# Design review: a nanobody against a type 1 fimbrial protein

The target was a type 1 fimbrial protein from Morganellaceae, or possibly one domain of it. The site comprised strand segments near both ends of its chain and a short loop.

Target sequence: MKDFTIKLIDCPVDTTVAVRFGGTRDASDRDILAIDQVSGGATNVGIALFEKDAVSQIKLYDDSQDVQITGTEINLDYVARYKATDAATPGPANGSAVYSIQYK

Starting nanobody: QVKLQESGGGLVQPGESLTLSCAVSVRIPINNDLGWYRQAPGKQREMVASINNLGITNYLDSVKGRFTVSRDNTKNTVKLQMNSLKPEDTAIYYCNAVRLREGSIRFYWGQGTQVTVSS

All structures and effects on binding were computed predictions, not measurements. Numbering runs sequentially along each chain, without an antibody scheme.

Initially, the binder's CDR3 paired backbone to backbone with target Lys7 and Ile9. Binder Tyr37, Phe107 and Trp109 gathered around Pro12 in the target's loop, while binder Asp33, Met47 and Ser50 met target Tyr103. Each step altered the parent sequence, the best design up to that point, and only improvements were carried forward.

## CDR3 along the target's strands

Upon placing arginine in place of Ser104 in CDR3, the complex was predicted to form far less readily. The serine had rested against target Lys7, and the variant could not be reliably positioned. Repulsion between the two positive side chains was a plausible cause.

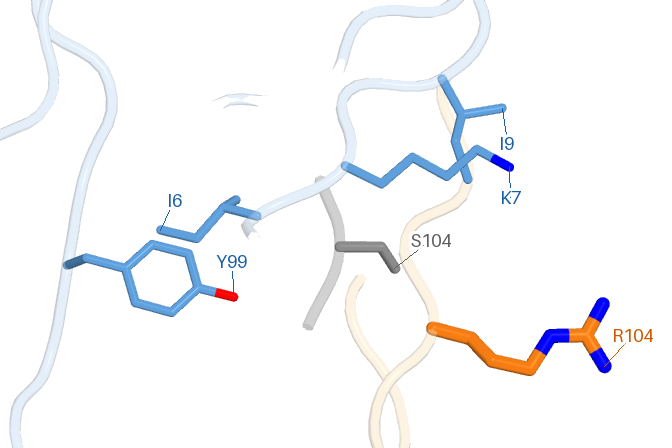
Arginine (new, orange) in place of Ser104 (old, gray), overlaid on the earlier pose, with target Ile6, Lys7, Ile9 and Tyr99 (blue). Only one of the repeated predictions is pictured each time, with dashes for its possible hydrogen bonds; a bond that most other predictions lack is treated as absent in the text.

Against the target, the variant with alanine in place of Val98 and tyrosine in place of Ile105 was predicted to perform far worse than the parent sequence. Val98 had only grazed target Tyr103, whereas Ile105 had nestled among target Ile6, Leu8, Tyr99 and Ile101. No dependable complex emerged. Tyrosine may have been too bulky for that hydrophobic patch, although either CDR3 mutation could have been responsible.

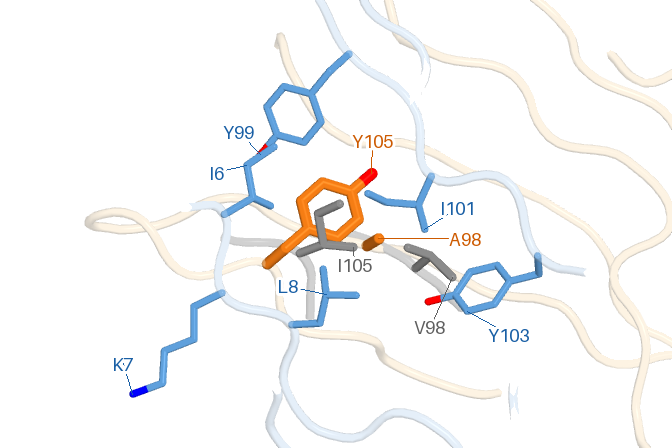
Tyrosine in place of Ile105 and alanine in place of Val98, with target Ile6, Leu8, Tyr99 and Tyr103.

With aspartate in place of Ser50 and threonine in place of Ile105, predicted affinity decreased sharply. Ser50, in CDR2, had lain against target Tyr103, and the new contacts were uncertain. A charge beside that ring and a smaller, polar residue in the hydrophobic patch could both have been costly.

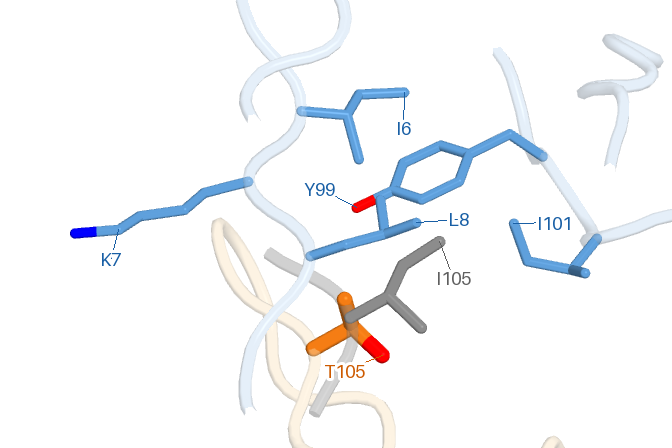
Threonine in place of Ile105, overlaid on the earlier pose, with target Ile6, Leu8, Tyr99 and Ile101.

Upon introducing methionine in place of Phe107, the modelled complex formed far less readily. This CDR3 ring had covered target Asp10, Cys11 and Pro12 while its backbone bonded to target Ile9. The variant found no convincing fit, suggesting that a flexible chain could not replace the flat ring.

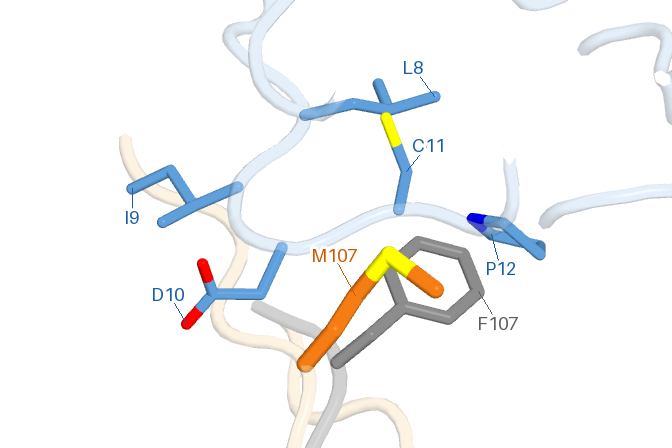
Methionine in place of Phe107, overlaid on the earlier pose, with target Asp10, Cys11 and Pro12.

The variant with phenylalanine in place of Leu100 and methionine in place of Ile105 was expected to perform far worse. Both original CDR3 residues had touched target Tyr99, and their replacements could not be placed with confidence. Hydrophobicity alone seemed insufficient at one or both positions.

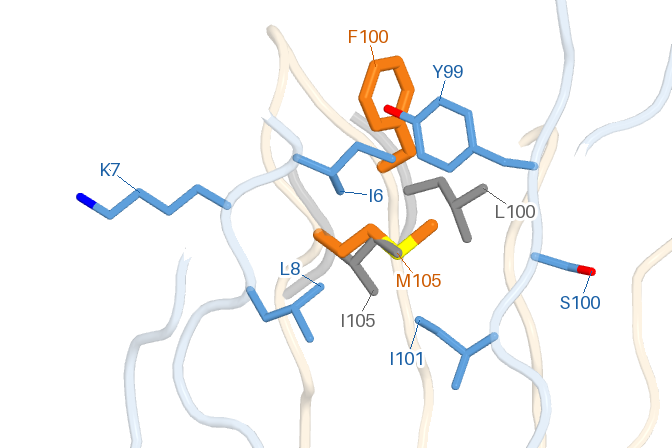
Methionine in place of Ile105 and phenylalanine in place of Leu100, with target Ile6, Leu8, Tyr99 and Ser100.

With tyrosine in place of Phe107, computed affinity decreased. The new ring kept the loop contacts and the backbone bond to target Ile9, and it also touched and hydrogen-bonded to target Tyr103. These contacts did not explain the loss, though partly burying a hydroxyl can cost more than its bond repays.

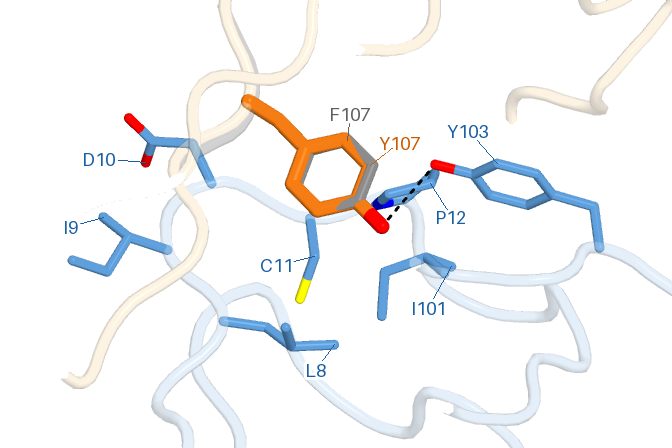
Tyrosine in place of Phe107, with target Ile9, Pro12 and Tyr103.

Upon putting lysine in place of Ser104, the complex was predicted to form far less readily. As with arginine, the serine's contact with target Lys7 gave way to an uncertain arrangement, strengthening the inference that positive charge was unwelcome here.

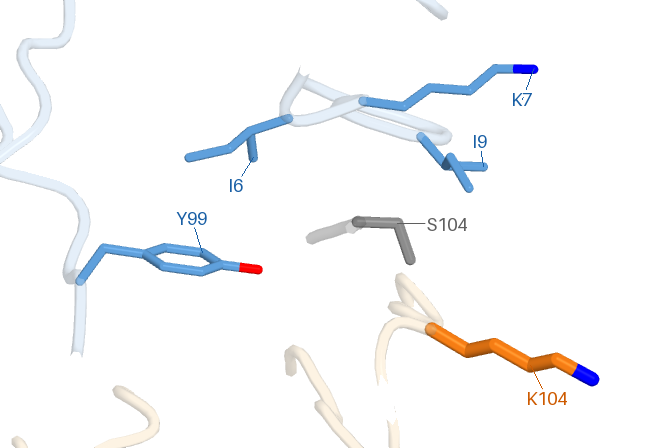
Lysine in place of Ser104, overlaid on the earlier pose, with target Lys7 and Ile9.

## Target Tyr103 and the neighbouring loop

Against the target, the variant with methionine in place of Asp33 performed far worse in prediction. This CDR1 aspartate had touched target Tyr103 and hydrogen-bonded to it. Methionine is a poor hydrogen-bond acceptor, which may explain why no well-defined complex resulted.

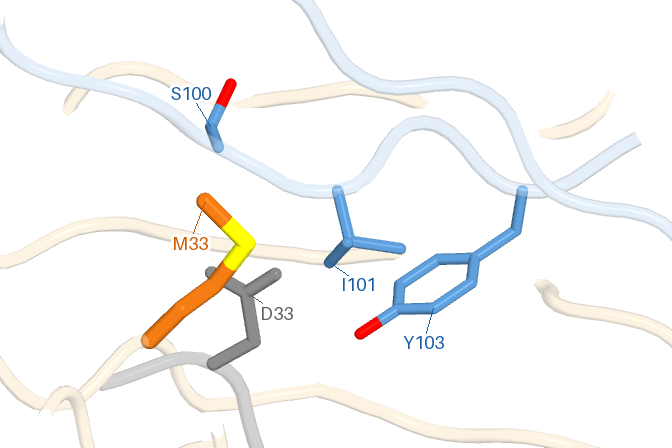
Methionine in place of Asp33, with target Ser100, Ile101 and Tyr103.

With leucine in place of Asp33 and histidine in place of Phe107, predicted affinity fell steeply. Leucine could not supply the bond to target Tyr103, and histidine offered target Pro12 a smaller, more polar ring. The binding geometry was unresolved, as was each mutation's share of the loss.

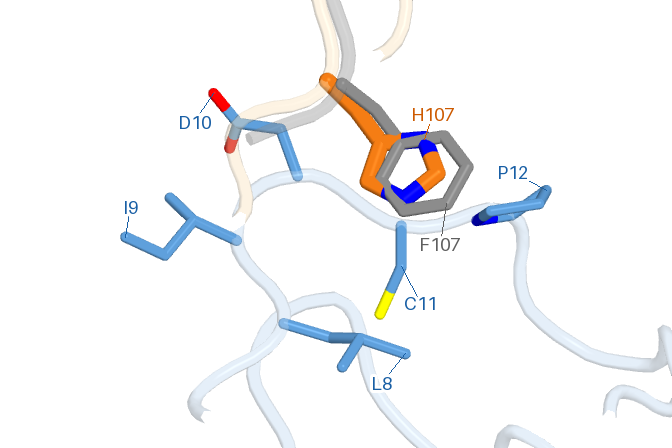
Histidine in place of Phe107, overlaid on the earlier pose, with target Asp10, Cys11 and Pro12.

Upon introducing proline in place of Phe107, the modelled complex formed far less readily. Proline lacks both an aromatic ring to cover the target's loop and a backbone amide hydrogen, so pairing with target Ile9 probably suffered too. No trustworthy structure was available to confirm this.

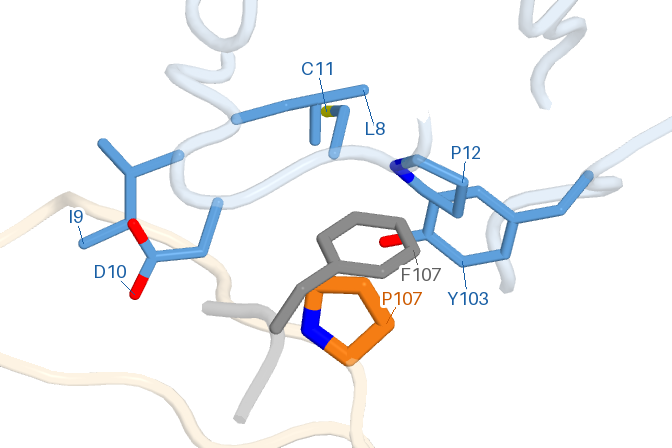
Proline in place of Phe107, with target Ile9, Asp10, Cys11 and Pro12.

The variant with leucine in place of Val98 was predicted to perform far worse than the parent sequence. Its placement was unreliable, and valine's marginal contact with target Tyr103 did not account for so large an effect. Valine may instead have supported the shape of CDR3 from its base.

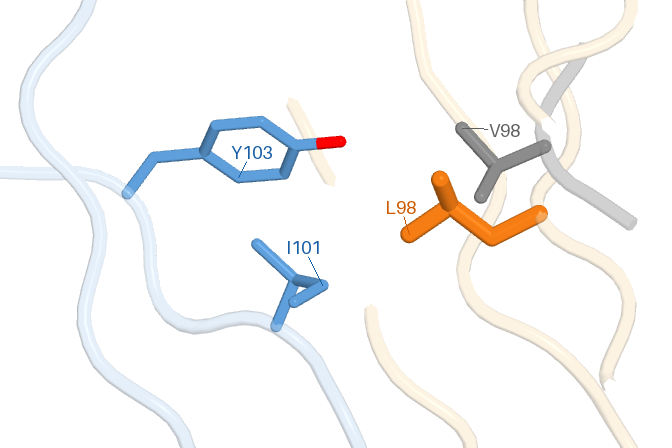
Leucine in place of Val98, with target Ile101 and Tyr103.

With isoleucine in place of Val98 and methionine in place of Gly103 on the binder, predicted affinity roughly matched that of the parent sequence. Ile98 still only brushed target Tyr103. Met103, in CDR3, kept glycine's backbone bond to target Lys7 and added contact with target Phe4. The pair was not carried forward.

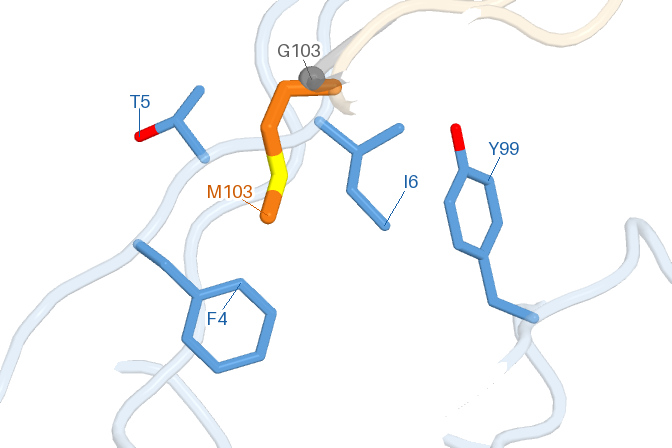
Methionine in place of Gly103, with target Phe4, Thr5, Ile6 and Tyr99.

Upon putting isoleucine in place of Val98 alone, the complex was expected to form less readily. Isoleucine made fuller contact with target Tyr103, so lost contact was no explanation. The comparison suggested that binder Met103 had offset a penalty from Ile98 in the previous step.

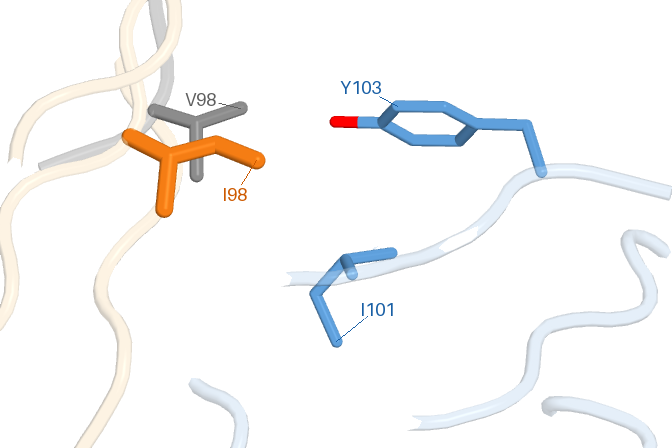
Isoleucine in place of Val98, with target Ile101 and Tyr103.

Against the target, the variant with glutamine in place of Asn58 was predicted to perform better, and it became the parent sequence. The CDR2 asparagine had scarcely reached target Tyr103. Glutamine lay against that residue and hydrogen-bonded to the backbone of target Ile101 and Tyr103. Its extra methylene apparently brought the amide within reach of the strand.

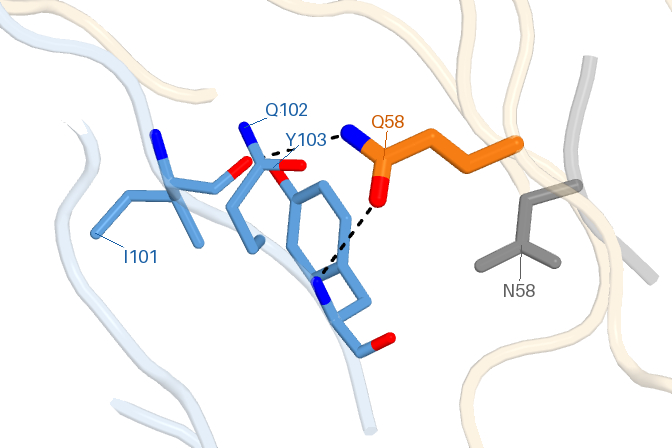
Glutamine in place of Asn58, with target Ile101, Gln102 and Tyr103.

With threonine in place of Val98 in this new parent sequence, computed affinity decreased. Both residues merely skimmed target Tyr103, leaving the loss unexplained by contacts. Since threonine resembles valine in shape, its polarity may have been the drawback.

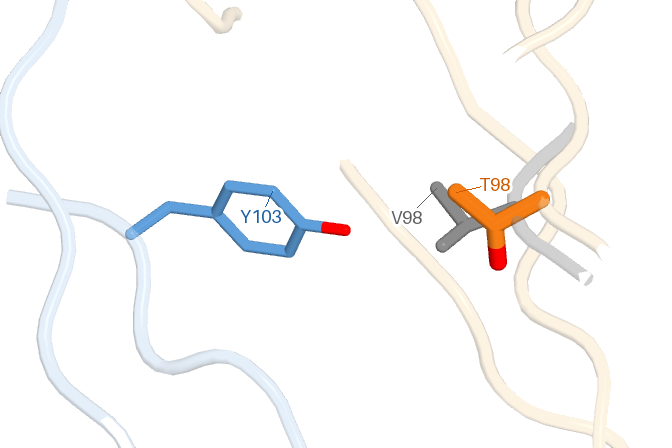
Threonine in place of Val98, with target Tyr103.

## CDR2 and CDR3 across the site

Upon introducing methionine in place of both Ile105 and Phe107, the complex was predicted to form far less readily. Ile105 had occupied the hydrophobic patch, and Phe107 had touched target Leu8 as well as the loop. No credible arrangement remained. Met107 alone had been very damaging earlier, so the contribution of Met105 was unclear.

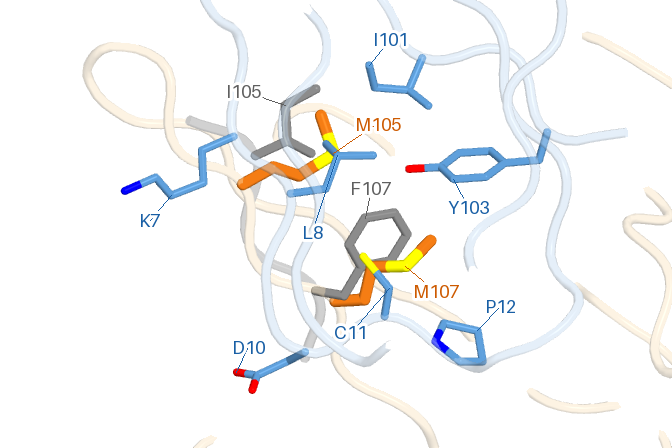
Methionine in place of both Ile105 and Phe107, with target Leu8, Pro12 and Ile101.

The variant with tyrosine in place of Gln58 performed far worse in prediction. Tyrosine made only glancing contact with target Tyr103 and Lys104, the bonds to the target backbone disappeared, and binder Phe107 lost contact with target Leu8. The position seemed to need a well-placed amide more than bulk.

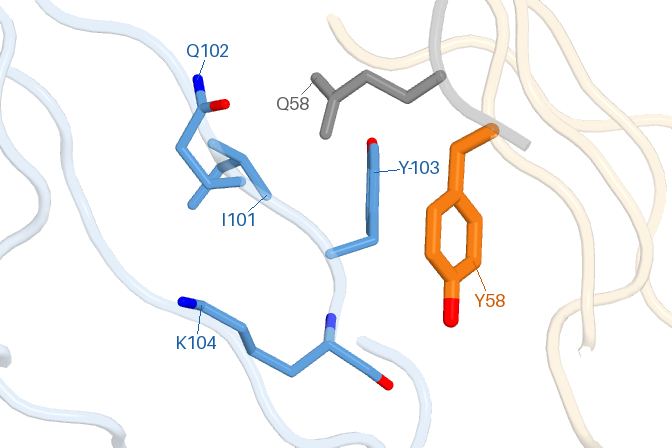
Tyrosine in place of Gln58, with target Ile101, Gln102, Tyr103 and Lys104.

With leucine in place of Gly103 and isoleucine in place of Ser104 on the binder, predicted affinity increased, and both entered the parent sequence. Leu103 kept the backbone bond to target Lys7 and added contact with target Ile6. Ile104 leaned on target Ile9, giving up serine's contact with target Lys7 and its backbone's bond to target Tyr99. Elsewhere, binder Phe107 reached target Ile101, while binder Arg106 lost its salt bridge to target Asp10. The added hydrophobic contact probably outweighed the polar losses, though neither mutation could be credited alone.

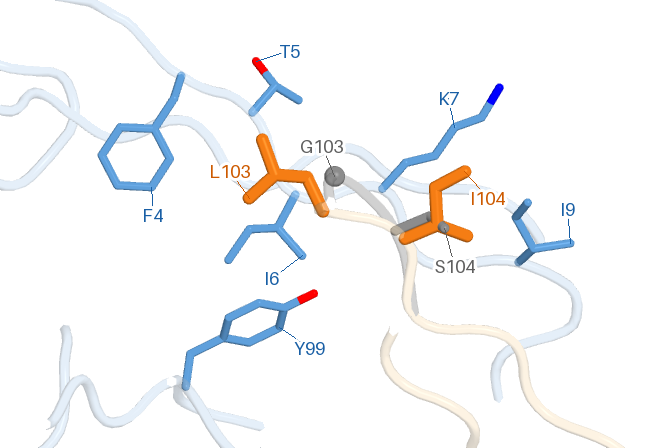
Leucine in place of Gly103 and isoleucine in place of Ser104, with target Ile6, Lys7, Ile9 and Tyr99.

Upon putting threonine in place of Leu103 and lysine in place of Phe107, the modelled complex formed far less readily. The variant's position was indeterminate. Threonine offered target Ile6 less nonpolar surface, and lysine put a charge where the ring had met target Leu8, Pro12 and Ile101. Earlier steps made the loss of Phe107 the likelier cause.

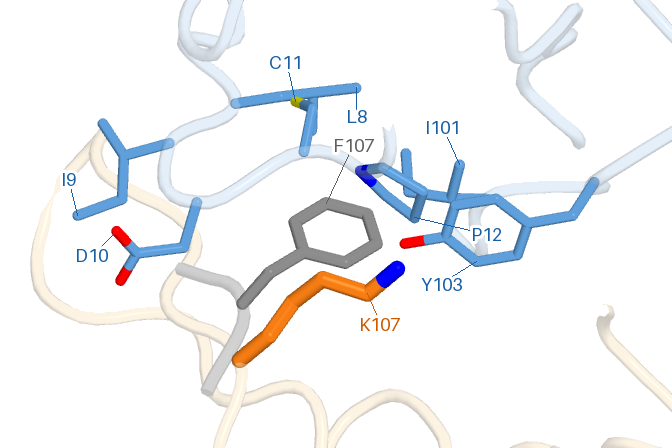
Lysine in place of Phe107, with target Leu8, Pro12, Ile101 and Tyr103.

## The whole interface

The best design carried glutamine in place of Asn58, leucine in place of Gly103 and isoleucine in place of Ser104. It was predicted to bind far better than the starting nanobody, with a confidently modelled interface.

Final sequence: QVKLQESGGGLVQPGESLTLSCAVSVRIPINNDLGWYRQAPGKQREMVASINNLGITQYLDSVKGRFTVSRDNTKNTVKLQMNSLKPEDTAIYYCNAVRLRELIIRFYWGQGTQVTVSS

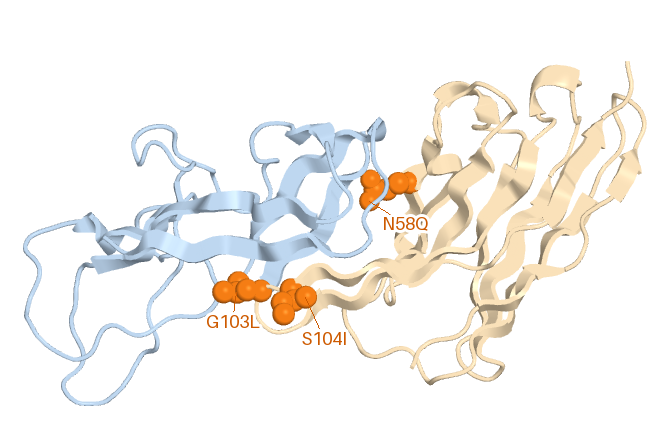
The final complex, with the target pale blue, the binder pale orange and side chains that differ from the start as orange spheres.

The predictions favored a CDR3 that paired its backbone with target Lys7 and Ile9 and covered the surrounding nonpolar surface. That meant aliphatic binder residues, with Leu103 on target Ile6, Ile104 on target Ile9, and Ile105 among target Ile6, Leu8, Tyr99 and Ile101. Every variant lacking Ile105 fared far worse, although that residue was never mutated alone. Over the target's loop, phenylalanine at binder position 107 was preferred to every alternative tried, even tyrosine.

Around target Tyr103, the predictions favored polar partners, with binder Asp33 bonding to the tyrosine and binder Gln58 reaching the strand's backbone. They also favored keeping binder Val98 despite its slight contact. On the binder, they argued against positive charge at 104, a nonpolar residue at 33, tyrosine at 58 and any loss of the phenyl ring at 107.